# Side-chain replacements in a nanobody against an HxlR-type helix-turn-helix protein

The target, an HTH hxlR-type domain-containing protein from Lactobacillales: MKREGTVMMEQQNQAKLCDKFVATFDILGRKWNGLIIESLLLAGPQRFKDLATRVEACSDRVLVERLKELERANILERKVGLESSRAIYQLTQRGEAMRPVMRSIHEWADEYNH

The starting binder, a nanobody (VHH): EVQLVESGGGVVQPGGSLRLSCAASGFTVSSALVYWYRQAAGIERELIASISPNGYINYVDSVKGRFTISRDNSENTMYLQMNSLRAEDTGLYYCAAAPDTKYRLTKLYWGQGTLVTVSS

Predicted starting complex, target first:
């Protein structure tokens, strides 16, 4: 018997959460961020007022703050048209990759939220 | 049932042009988020272009000004016009779509891919 698992089982860091997973929830754990991402996955690029309508409980001031945070996290980007002063918000490829994550949340909700 | 079928791939010299088509069935292209992805050997699929139901279009920087996404609602078909092709554009090109269900995300539906080879 060559099992030396006691060294592995004594490591204090075995309960530590994965850093990449923690960073993901720094994004998804902020109120409104998940709903903003959901809106952009459902309807694609949108103006600010379209997002404000879909995330109706979020004040405009907070929505501005959250959109800046998501832009800094490279989840979405803000574009301004040449002939319009209105910004368009759209997901990056990193943001689009959240689609299966959000679908899994829907599946969980369908099963367990009665 | 949702299906996407790409066509129009082939071999072309650098600087050449190709037009890819993506015929859709089971949903209306004008009411969906529709995308073009590409995949070079050994690399993850890359989103390169998209068009939304409202007509908003996006391109990654590497294709901007050279590629044009469009749709023809009467043929229920999406297109990618590729001009000024480069060797790094070589890869499998996939169309993808997220049909509108109003309030529930669908998965992305994918075509089978069409091969584009840019070589001298």
């Amino acid at each position: 018997m060559k099992r030396e698992g006691t060294v592995m089982m004594e490591q204090q860091n075995q309960a530590k959460l994965c850093d990449k997973f923690v960073a993901t929830f720094d994004i998804l754990g902020r109120k409104w961020n998940g709903l903003i991402i959901e809106s952009l996955l459902l309807a694609g690029p949108q103006r600010f007022k379209d997002l404000a309508t879909r995330v109706e409980a979020c004040s405009d001031r907070v929505l501005v703050e959250r959109l800046k945070e998501l832009e800094r996290a490279n989840i979405l980007e803000r574009k301004v048209g040449l002939e319009s002063s209105r910004a368009i918000y759209q997901l990056t490829q990193r943001g689009e990759a959240m689609r299966p994550v959000m679908r899994s949340i829907h599946e969980w909700a369908d099963e367990y939220n009665h | 049932e949702v299906q996407l079928v790409e066509s129009g791939g082939g071999v072309v010299q650098p600087g050449g042009s190709l037009r890819l088509s993506c015929a859709a069935s089971g949903f209306t292209v004008s009411s969906a988020l529709v995308y073009w992805y590409r995949q070079a050997a050994g690399i993850e699929r890359e989103l390169i272009a998209s068009i939304s139901p409202n007509g908003y279009i996006n391109y990654v920087d590497s294709v901007k000004g050279r590629f044009t996404i469009s749709r023809d609602n009467s043929e229920n078909t999406m297109y990618l016009q590729m001009n000024s092709l480069r060797a790094e554009d070589t890869g499998l090109y996939y169309c993808a779509a997220a049909p509108d269900t109003k309030y529930r995300l669908t998965k992305l539906y994918w075509g089978q891919g069409t091969l584009v080879t840019v070589s001298s």

Numbering is sequential along each chain and follows no antibody scheme. The structures and all effects on binding came from a prediction model, so they are presumably sensible estimates, but none was measured.

The site lay mostly on target helices. The binder's CDR3 loop met a patch formed by target E38, L41, L42, R99, M102, R103, H106 and D110. CDR1 reached target A43, G44, E96 and R99, while CDR2 lay against target loop residue P45 and strand residues I88 and Q90. The framework added backbone hydrogen bonds to target Q93.

Each round made replacements in the working design, meaning the best binder up to that point, and was judged against it.

## Round 1: R to M at position 104

In CDR3, R104 formed a salt bridge with target D110. Replacing it with methionine was predicted to diminish binding greatly, and the variant could not be placed reliably on the target. Methionine is long and flexible but uncharged, so the lost charge pairing was the likely cause.

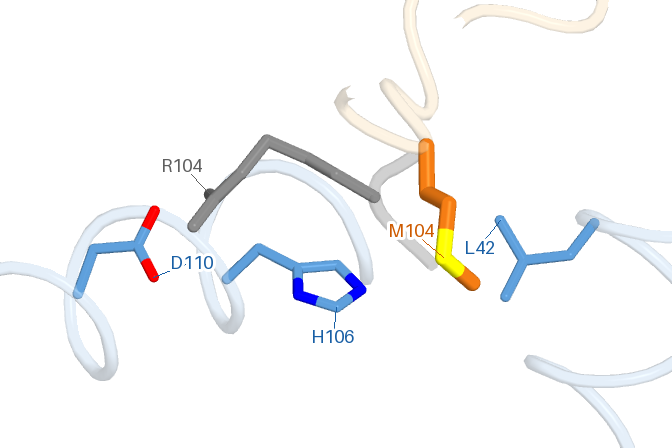
R to M at position 104, with the old side chain gray, the new one orange, and target L42, H106 and D110 blue. Dashes in these pictures mark polar contacts in a single prediction; the discussion ignores those that don't recur across predictions.

## Round 2: L to V at position 108

Binder L108, also in CDR3, rested against target R99. With valine there, the design ranked far worse and had no dependable binding geometry. The shorter, beta-branched side chain may have failed to reach the arginine or altered the shape of the loop.

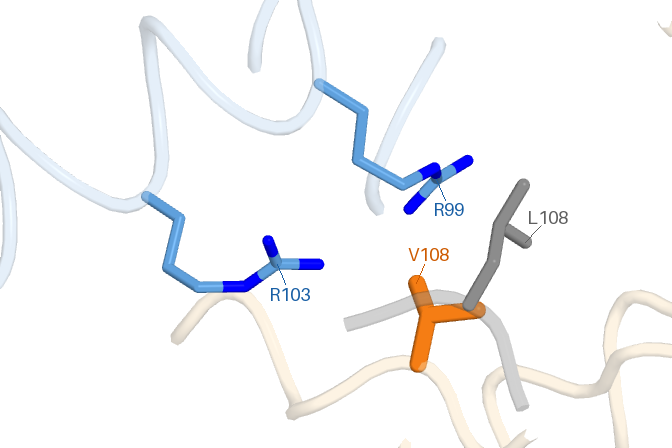
L to V at position 108, beside target R99 and R103.

## Round 3: A to D at position 98

Aspartate replaced A98, a CDR3 residue that only grazed target R99. Predicted binding was sharply reduced, and no convincing complex emerged. Although an acid can pair with arginine, this spot may have lacked the room or the water that a carboxylate needs.

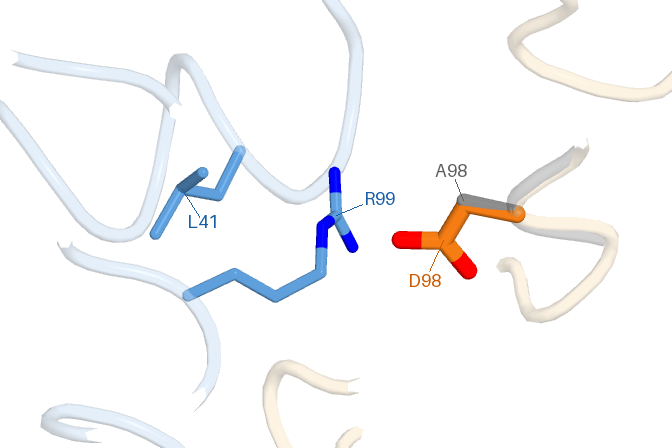
A to D at position 98, overlaid on the earlier pose near target L41 and R99.

## Round 4: L to Y at position 105

CDR3 residue L105 nestled among target E38, L41, L42, M102, R103 and H106, with a backbone hydrogen bond to target R103. The tyrosine variant was far inferior by the score, and its placement was uncertain. The ring was probably too bulky for this recess. The starting sequence remained the working design.

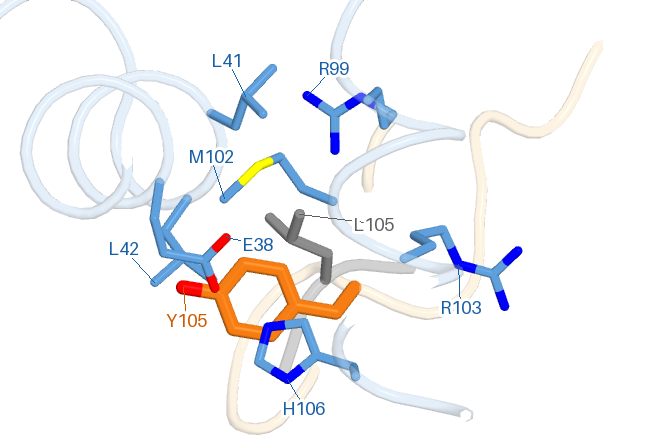
L to Y at position 105, overlaid on the earlier pose among target E38, L41, L42, M102, R103 and H106.

## Round 5: D to T at position 100

D100 in CDR3 had no consistent contact with the target. Threonine in its place was predicted to boost binding greatly, and the variant became the working design.

T100 itself only brushed target L42, but hydrogen bonds appeared from binder N58 to target K79 and from binder R104 to target H106. Removing a charge beside a hydrophobic leucine plausibly let the whole interface settle more comfortably.

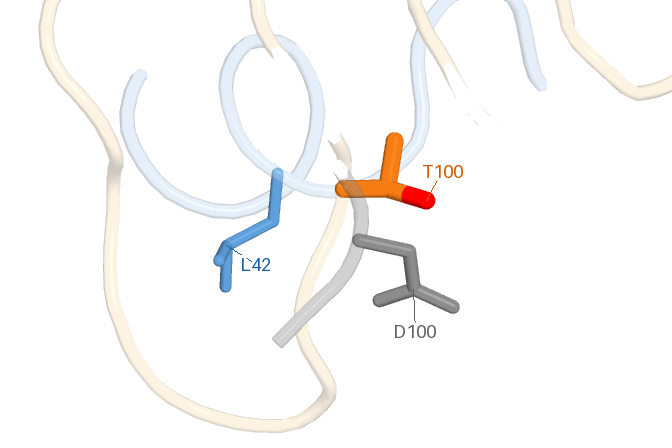
D to T at position 100, next to target L42.

## Round 6: L to Q at position 33, K to I at position 102, K to Q at position 107

L33 in CDR1 lay against target G44. In CDR3, K102 skimmed target L42 and K107 leaned on target R103. The three replacements together ranked far worse.

Q33 kept the contact with target G44 and added a hydrogen bond to the backbone of target L41. I102 still skimmed target L42, while Q107 scarcely reached target R99 and R103. Looser packing at position 107 may have contributed, but the effects could not be separated.

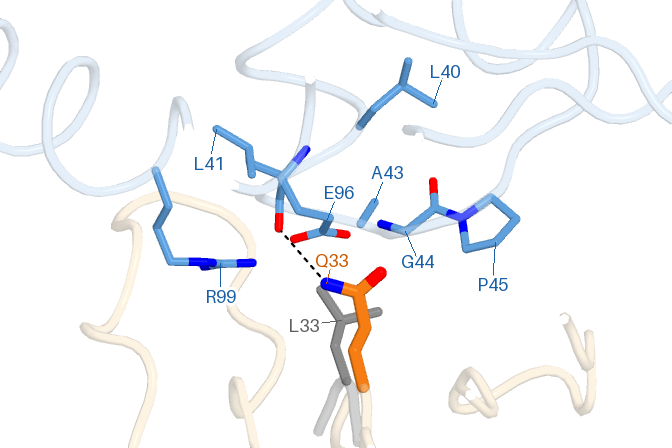
L to Q at position 33, with target L41, A43, G44 and P45.

## Round 7: I to T at position 57, L to V at position 105, T to V at position 106

I57 in CDR2 had no lasting target contact, L105 occupied its recess, and neighboring T106 made a backbone hydrogen bond to target R99. Predicted binding was essentially unchanged, and the replacements were not kept.

V105 traded target M102 and H106 for target R99. V106 preserved the backbone bond, which needs no side-chain hydroxyl. Binder L33, Y35 and R104 gained contacts with target A43, R99 and H106, respectively, yet these brought no net benefit.

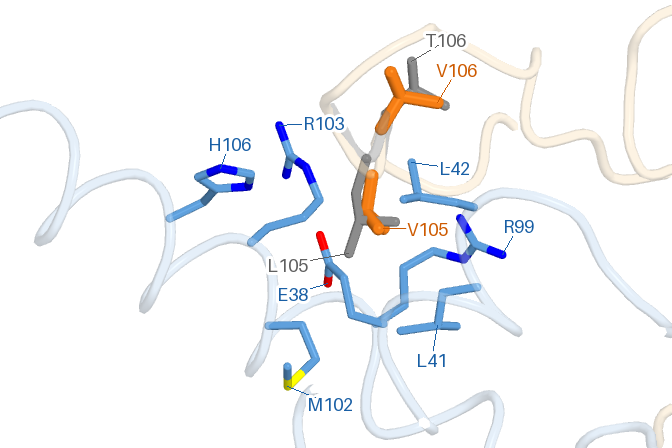
L to V at position 105 and T to V at position 106, with target E38, L41, L42, R99 and R103.

## Round 8: Y to F at position 35, Y to F at position 56, T to V at position 100

Y35 in CDR1 both pressed against target E96 and hydrogen-bonded to it. Y56 in CDR2 covered target P45 and I88, and T100 brushed target L42. Predicted binding was improved, and all three replacements entered the working design.

Each replacement removed a hydroxyl while roughly preserving shape. The packing partners stayed the same, the hydrogen bond to target E96 disappeared, and binder S50 gained one to target Q90. Less polar side chains may have been cheaper to bury, although this round alone could credit none individually.

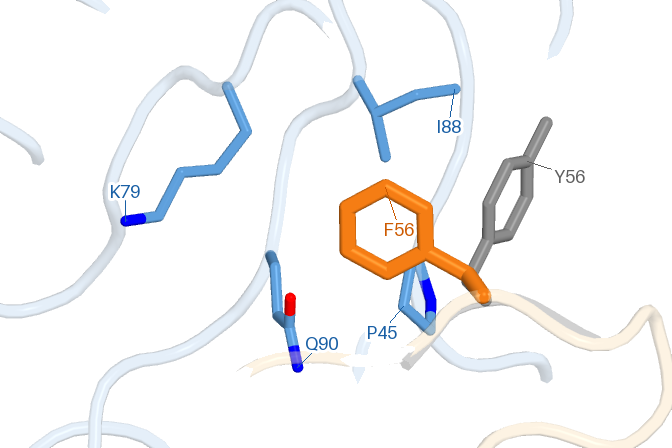
Y to F at position 56, with target P45, K79, I88 and Q90.

## Round 9: T to N at position 101, Y to T at position 103, R to N at position 104

In CDR3, T101 lightly touched target L42, Y103 grazed target L42 and H106, and R104 paired with target D110. The variant was far inferior by the score and had no trustworthy pose. Loss of the salt bridge would fit round 1, though the other two replacements may also have disturbed the loop.

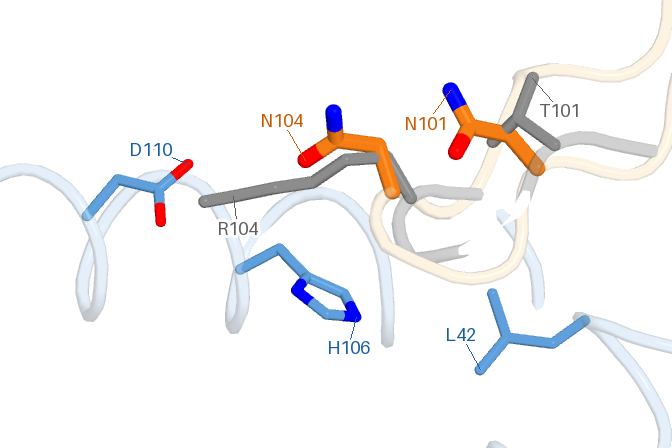
R to N at position 104 and T to N at position 101, near target L42, H106 and D110.

## Round 10: F to Y at position 35, R to Y at position 104, L to F at position 105

Binder F35 rested on target E96, R104 bridged to target D110, and L105 sat among target E38, L41, L42, M102 and R103. This combination was predicted to diminish binding severely, leaving the arrangement of the complex unclear. It joined two suspected liabilities, a lost charge at position 104 and a ring at position 105.

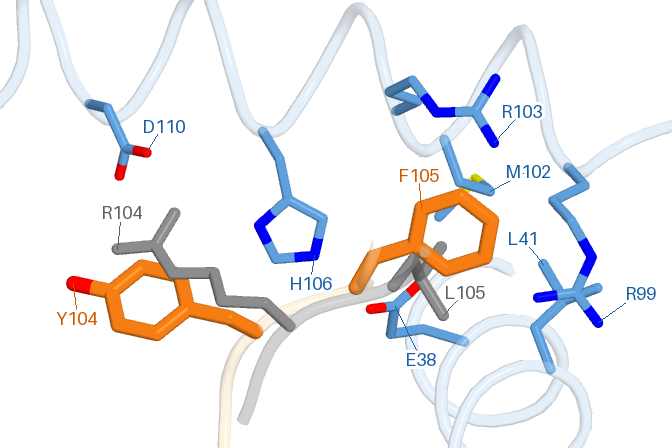
L to F at position 105 and R to Y at position 104, with target E38, L41, R103, H106 and D110.

## Round 11: L to N at position 33, N to L at position 58, L to F at position 105

Binder L33 touched target G44, and L105 filled the helical recess. N58 in CDR2 now hydrogen-bonded to target E77 and lay against target Q90. The variant ranked far worse and could not be positioned with confidence. Crowding at position 105 was again plausible, but so was the loss of a polar group at 58 or a nonpolar one at 33.

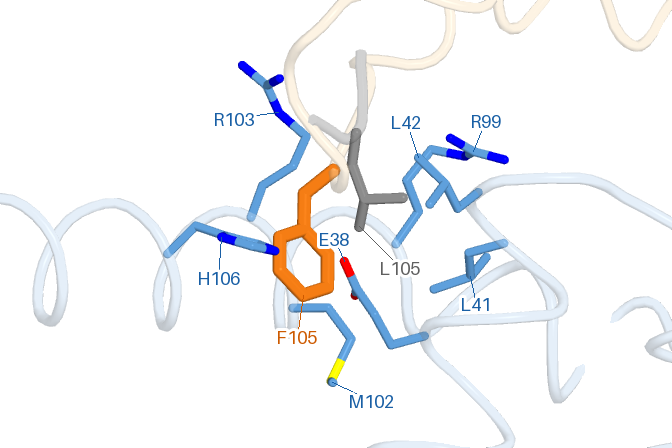
L to F at position 105, overlaid on the earlier pose among target E38, L41, L42, M102 and R103.

## Round 12: L to Y at position 33, T to S at position 106, K to P at position 107

Binder L33 met target G44, T106 made its backbone bond to target R99, and K107 lay along target R103. Predicted binding was greatly reduced, with no reliable complex to inspect. Proline may have distorted a stretch that bound through its backbone, and tyrosine may have crowded the target loop.

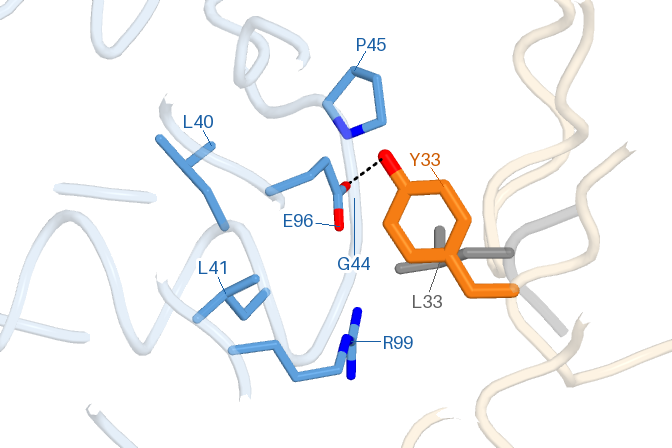
L to Y at position 33, with target L41, G44, P45 and E96.

## Round 13: F to Y at position 35

This replacement restored the hydroxyl to the CDR1 ring that rested on target E96. The variant ranked worse, so F35 stayed.

Y35 regained its hydrogen bond to target E96, while target Q90 lost its bond with binder S50 and formed one with binder N58. The reversal isolated one part of round 8 and supported phenylalanine here. A hydrogen bond must repay the cost of stripping water from both partners, and this one perhaps did not.

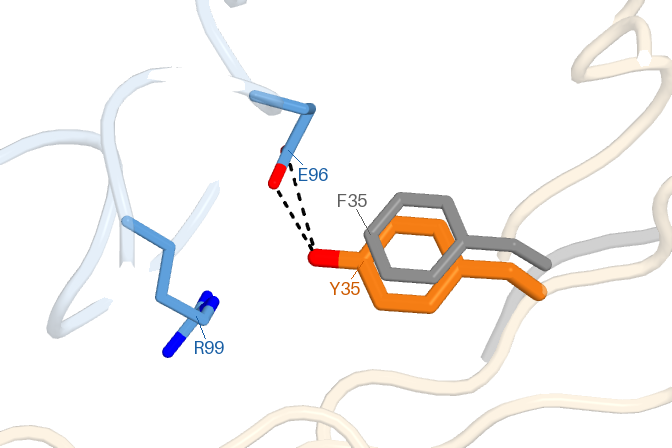
F to Y at position 35, beside target E96 and R99.

## Round 14: K to G at position 107

Glycine removed the CDR3 side chain that leaned on target R103. The result was far inferior by the score.

G107 made only glancing contact with target R99 and R103. Binder L105 picked up target H106, but binder S50 lost its bond to target Q90. Lysine's long hydrocarbon stem probably supplied useful packing despite the like charges, and glycine may also have loosened the loop.

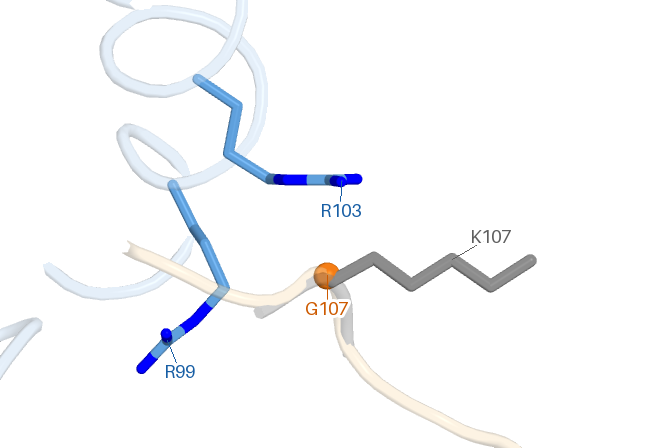
K to G at position 107, beside target R99 and R103.

## Round 15: N to G at position 54

N54 in CDR2 made no persistent contact with the target. With glycine there, predicted binding was about the same, and the working design kept asparagine. G54 likewise had no regular partner, suggesting that the original side chain contributed little.

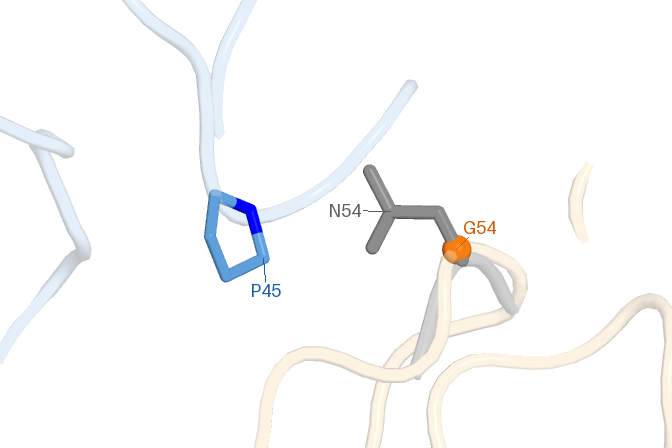
N to G at position 54, near target P45.

## Round 16: N to R at position 54

The same unengaged asparagine was next replaced with arginine. This variant ranked far worse and yielded no credible pose. The contacts did not explain the drop. Since glycine was tolerated, added bulk or positive charge was a likelier cause than loss of the amide.

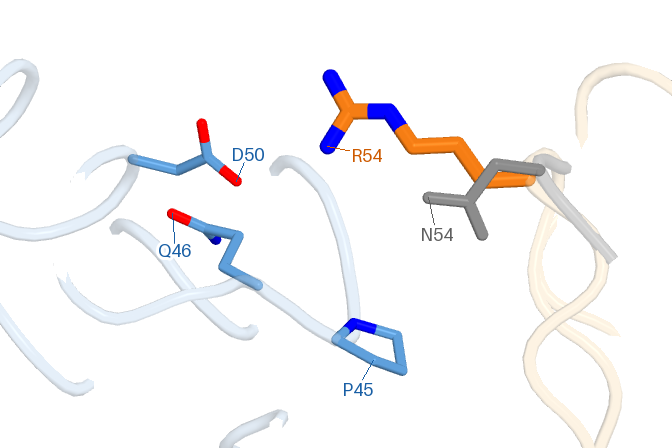
N to R at position 54, overlaid on the earlier pose near target P45, Q46 and D50.

## Round 17: N to T at position 58, L to V at position 105, T to V at position 106

Binder N58 contacted target E77 and Q90, L105 sat in the recess, and T106 made its backbone bond to target R99. The variant ranked about level with the working design and was set aside.

T58 hydrogen-bonded to target Q90 in place of E77. V105 exchanged target M102 for target R99, and the backbone bonds at positions 105 and 106 survived. Such a tie could reflect either neutral replacements or opposing effects.

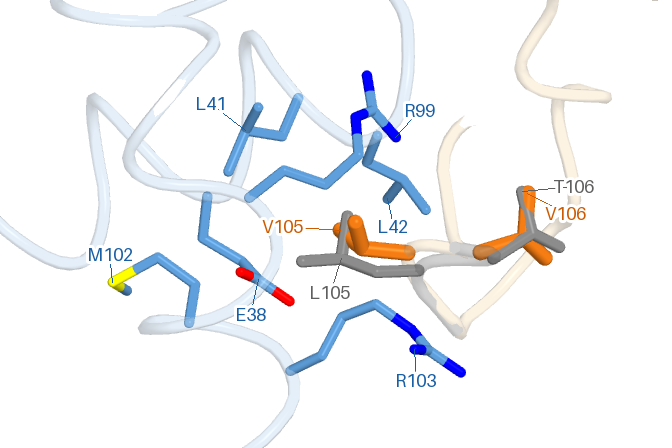
L to V at position 105 and T to V at position 106, with target L41, L42, R99, M102 and R103.

## Round 18: L to V at position 105

Here the only residue replaced was binder L105, which touched target E38, L41, L42, M102 and R103. Valine was superior by the score and joined the working design.

V105 again contacted target R99 instead of M102 and retained the other partners and the backbone bond. A compact aliphatic group apparently suited the recess, consistent with the poor showing of rings. By inference, the replacements at positions 58 and 106 had together offset this gain in round 17.

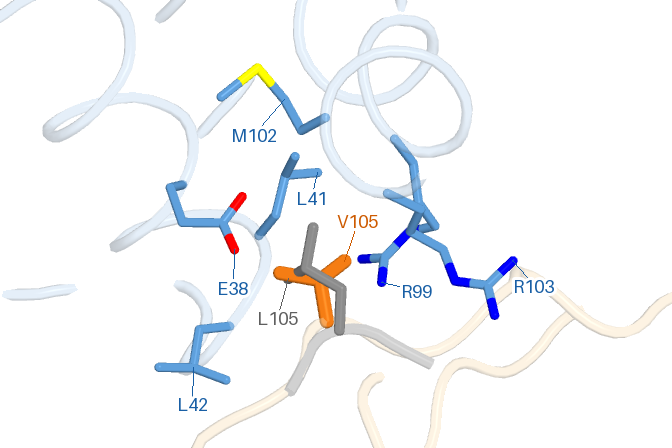
L to V at position 105, among target E38, L41, L42, R99, M102 and R103.

## Round 19: L to Y at position 33

Tyrosine replaced the CDR1 leucine that lay against target G44. Predicted binding was greatly reduced, no well-defined complex formed in the model, and L33 stayed. Packing against glycine means approaching the target's backbone closely, which probably left little room for a ring. This replacement might alone have accounted for round 12.

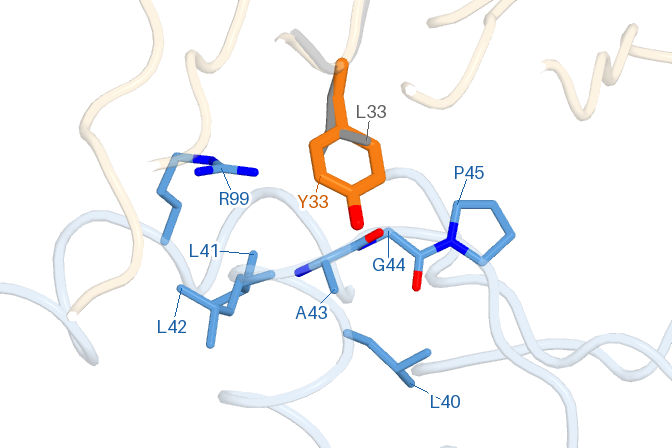
L to Y at position 33, overlaid on the earlier pose near target L41, A43, G44 and P45.

## The resulting design and the target's preferences

The best design overall came from round 18: EVQLVESGGGVVQPGGSLRLSCAASGFTVSSALVFWYRQAAGIERELIASISPNGFINYVDSVKGRFTISRDNSENTMYLQMNSLRAEDTGLYYCAAAPVTKYRVTKLYWGQGTLVTVSS

It carried Y to F at positions 35 and 56, D to V at position 100 by way of threonine, and L to V at position 105. It ranked far better than the start, and its interface was predicted with confidence.

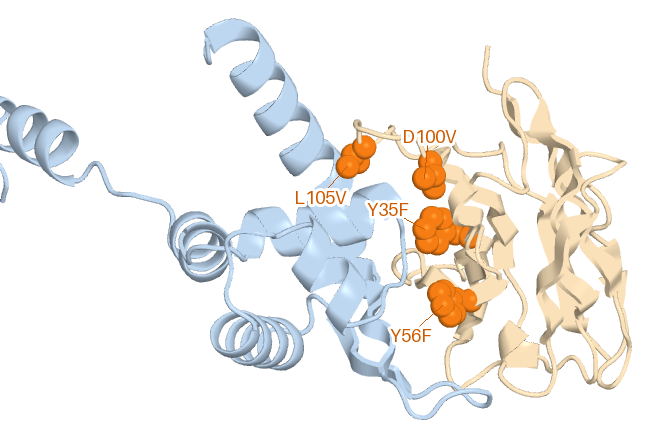
The whole final complex, with the target pale blue, the binder pale orange, and the side chains that differ from the start as orange spheres.

The predictions favored an interface centered on the binder's CDR3: arginine at position 104 to pair with target D110, a compact aliphatic residue at 105 beside target L41 and L42, and lysine at 107 along target R103. Backbone hydrogen bonds at positions 105 and 106 tied this stretch to target R103 and R99. An uncharged residue was preferred at binder position 100, and leucine over valine at 108, although that leucine was not among the final contacts.

Outside CDR3, they favored leucine at binder position 33 against target G44 and phenylalanine at 35 against target E96. An aromatic ring at 56 covered target P45 and I88, and small polar residues at 50 and 58 bonded to the target's strands, though none of these three positions was tested alone.

In the binder, the predictions argued against rings at positions 33 and 105, aspartate at 98 or 100, arginine at 54, and removal of the charge at 104 or the side chain at 107. Overall, they appeared to reward close fit and well-placed charge more than additional hydrogen bonds.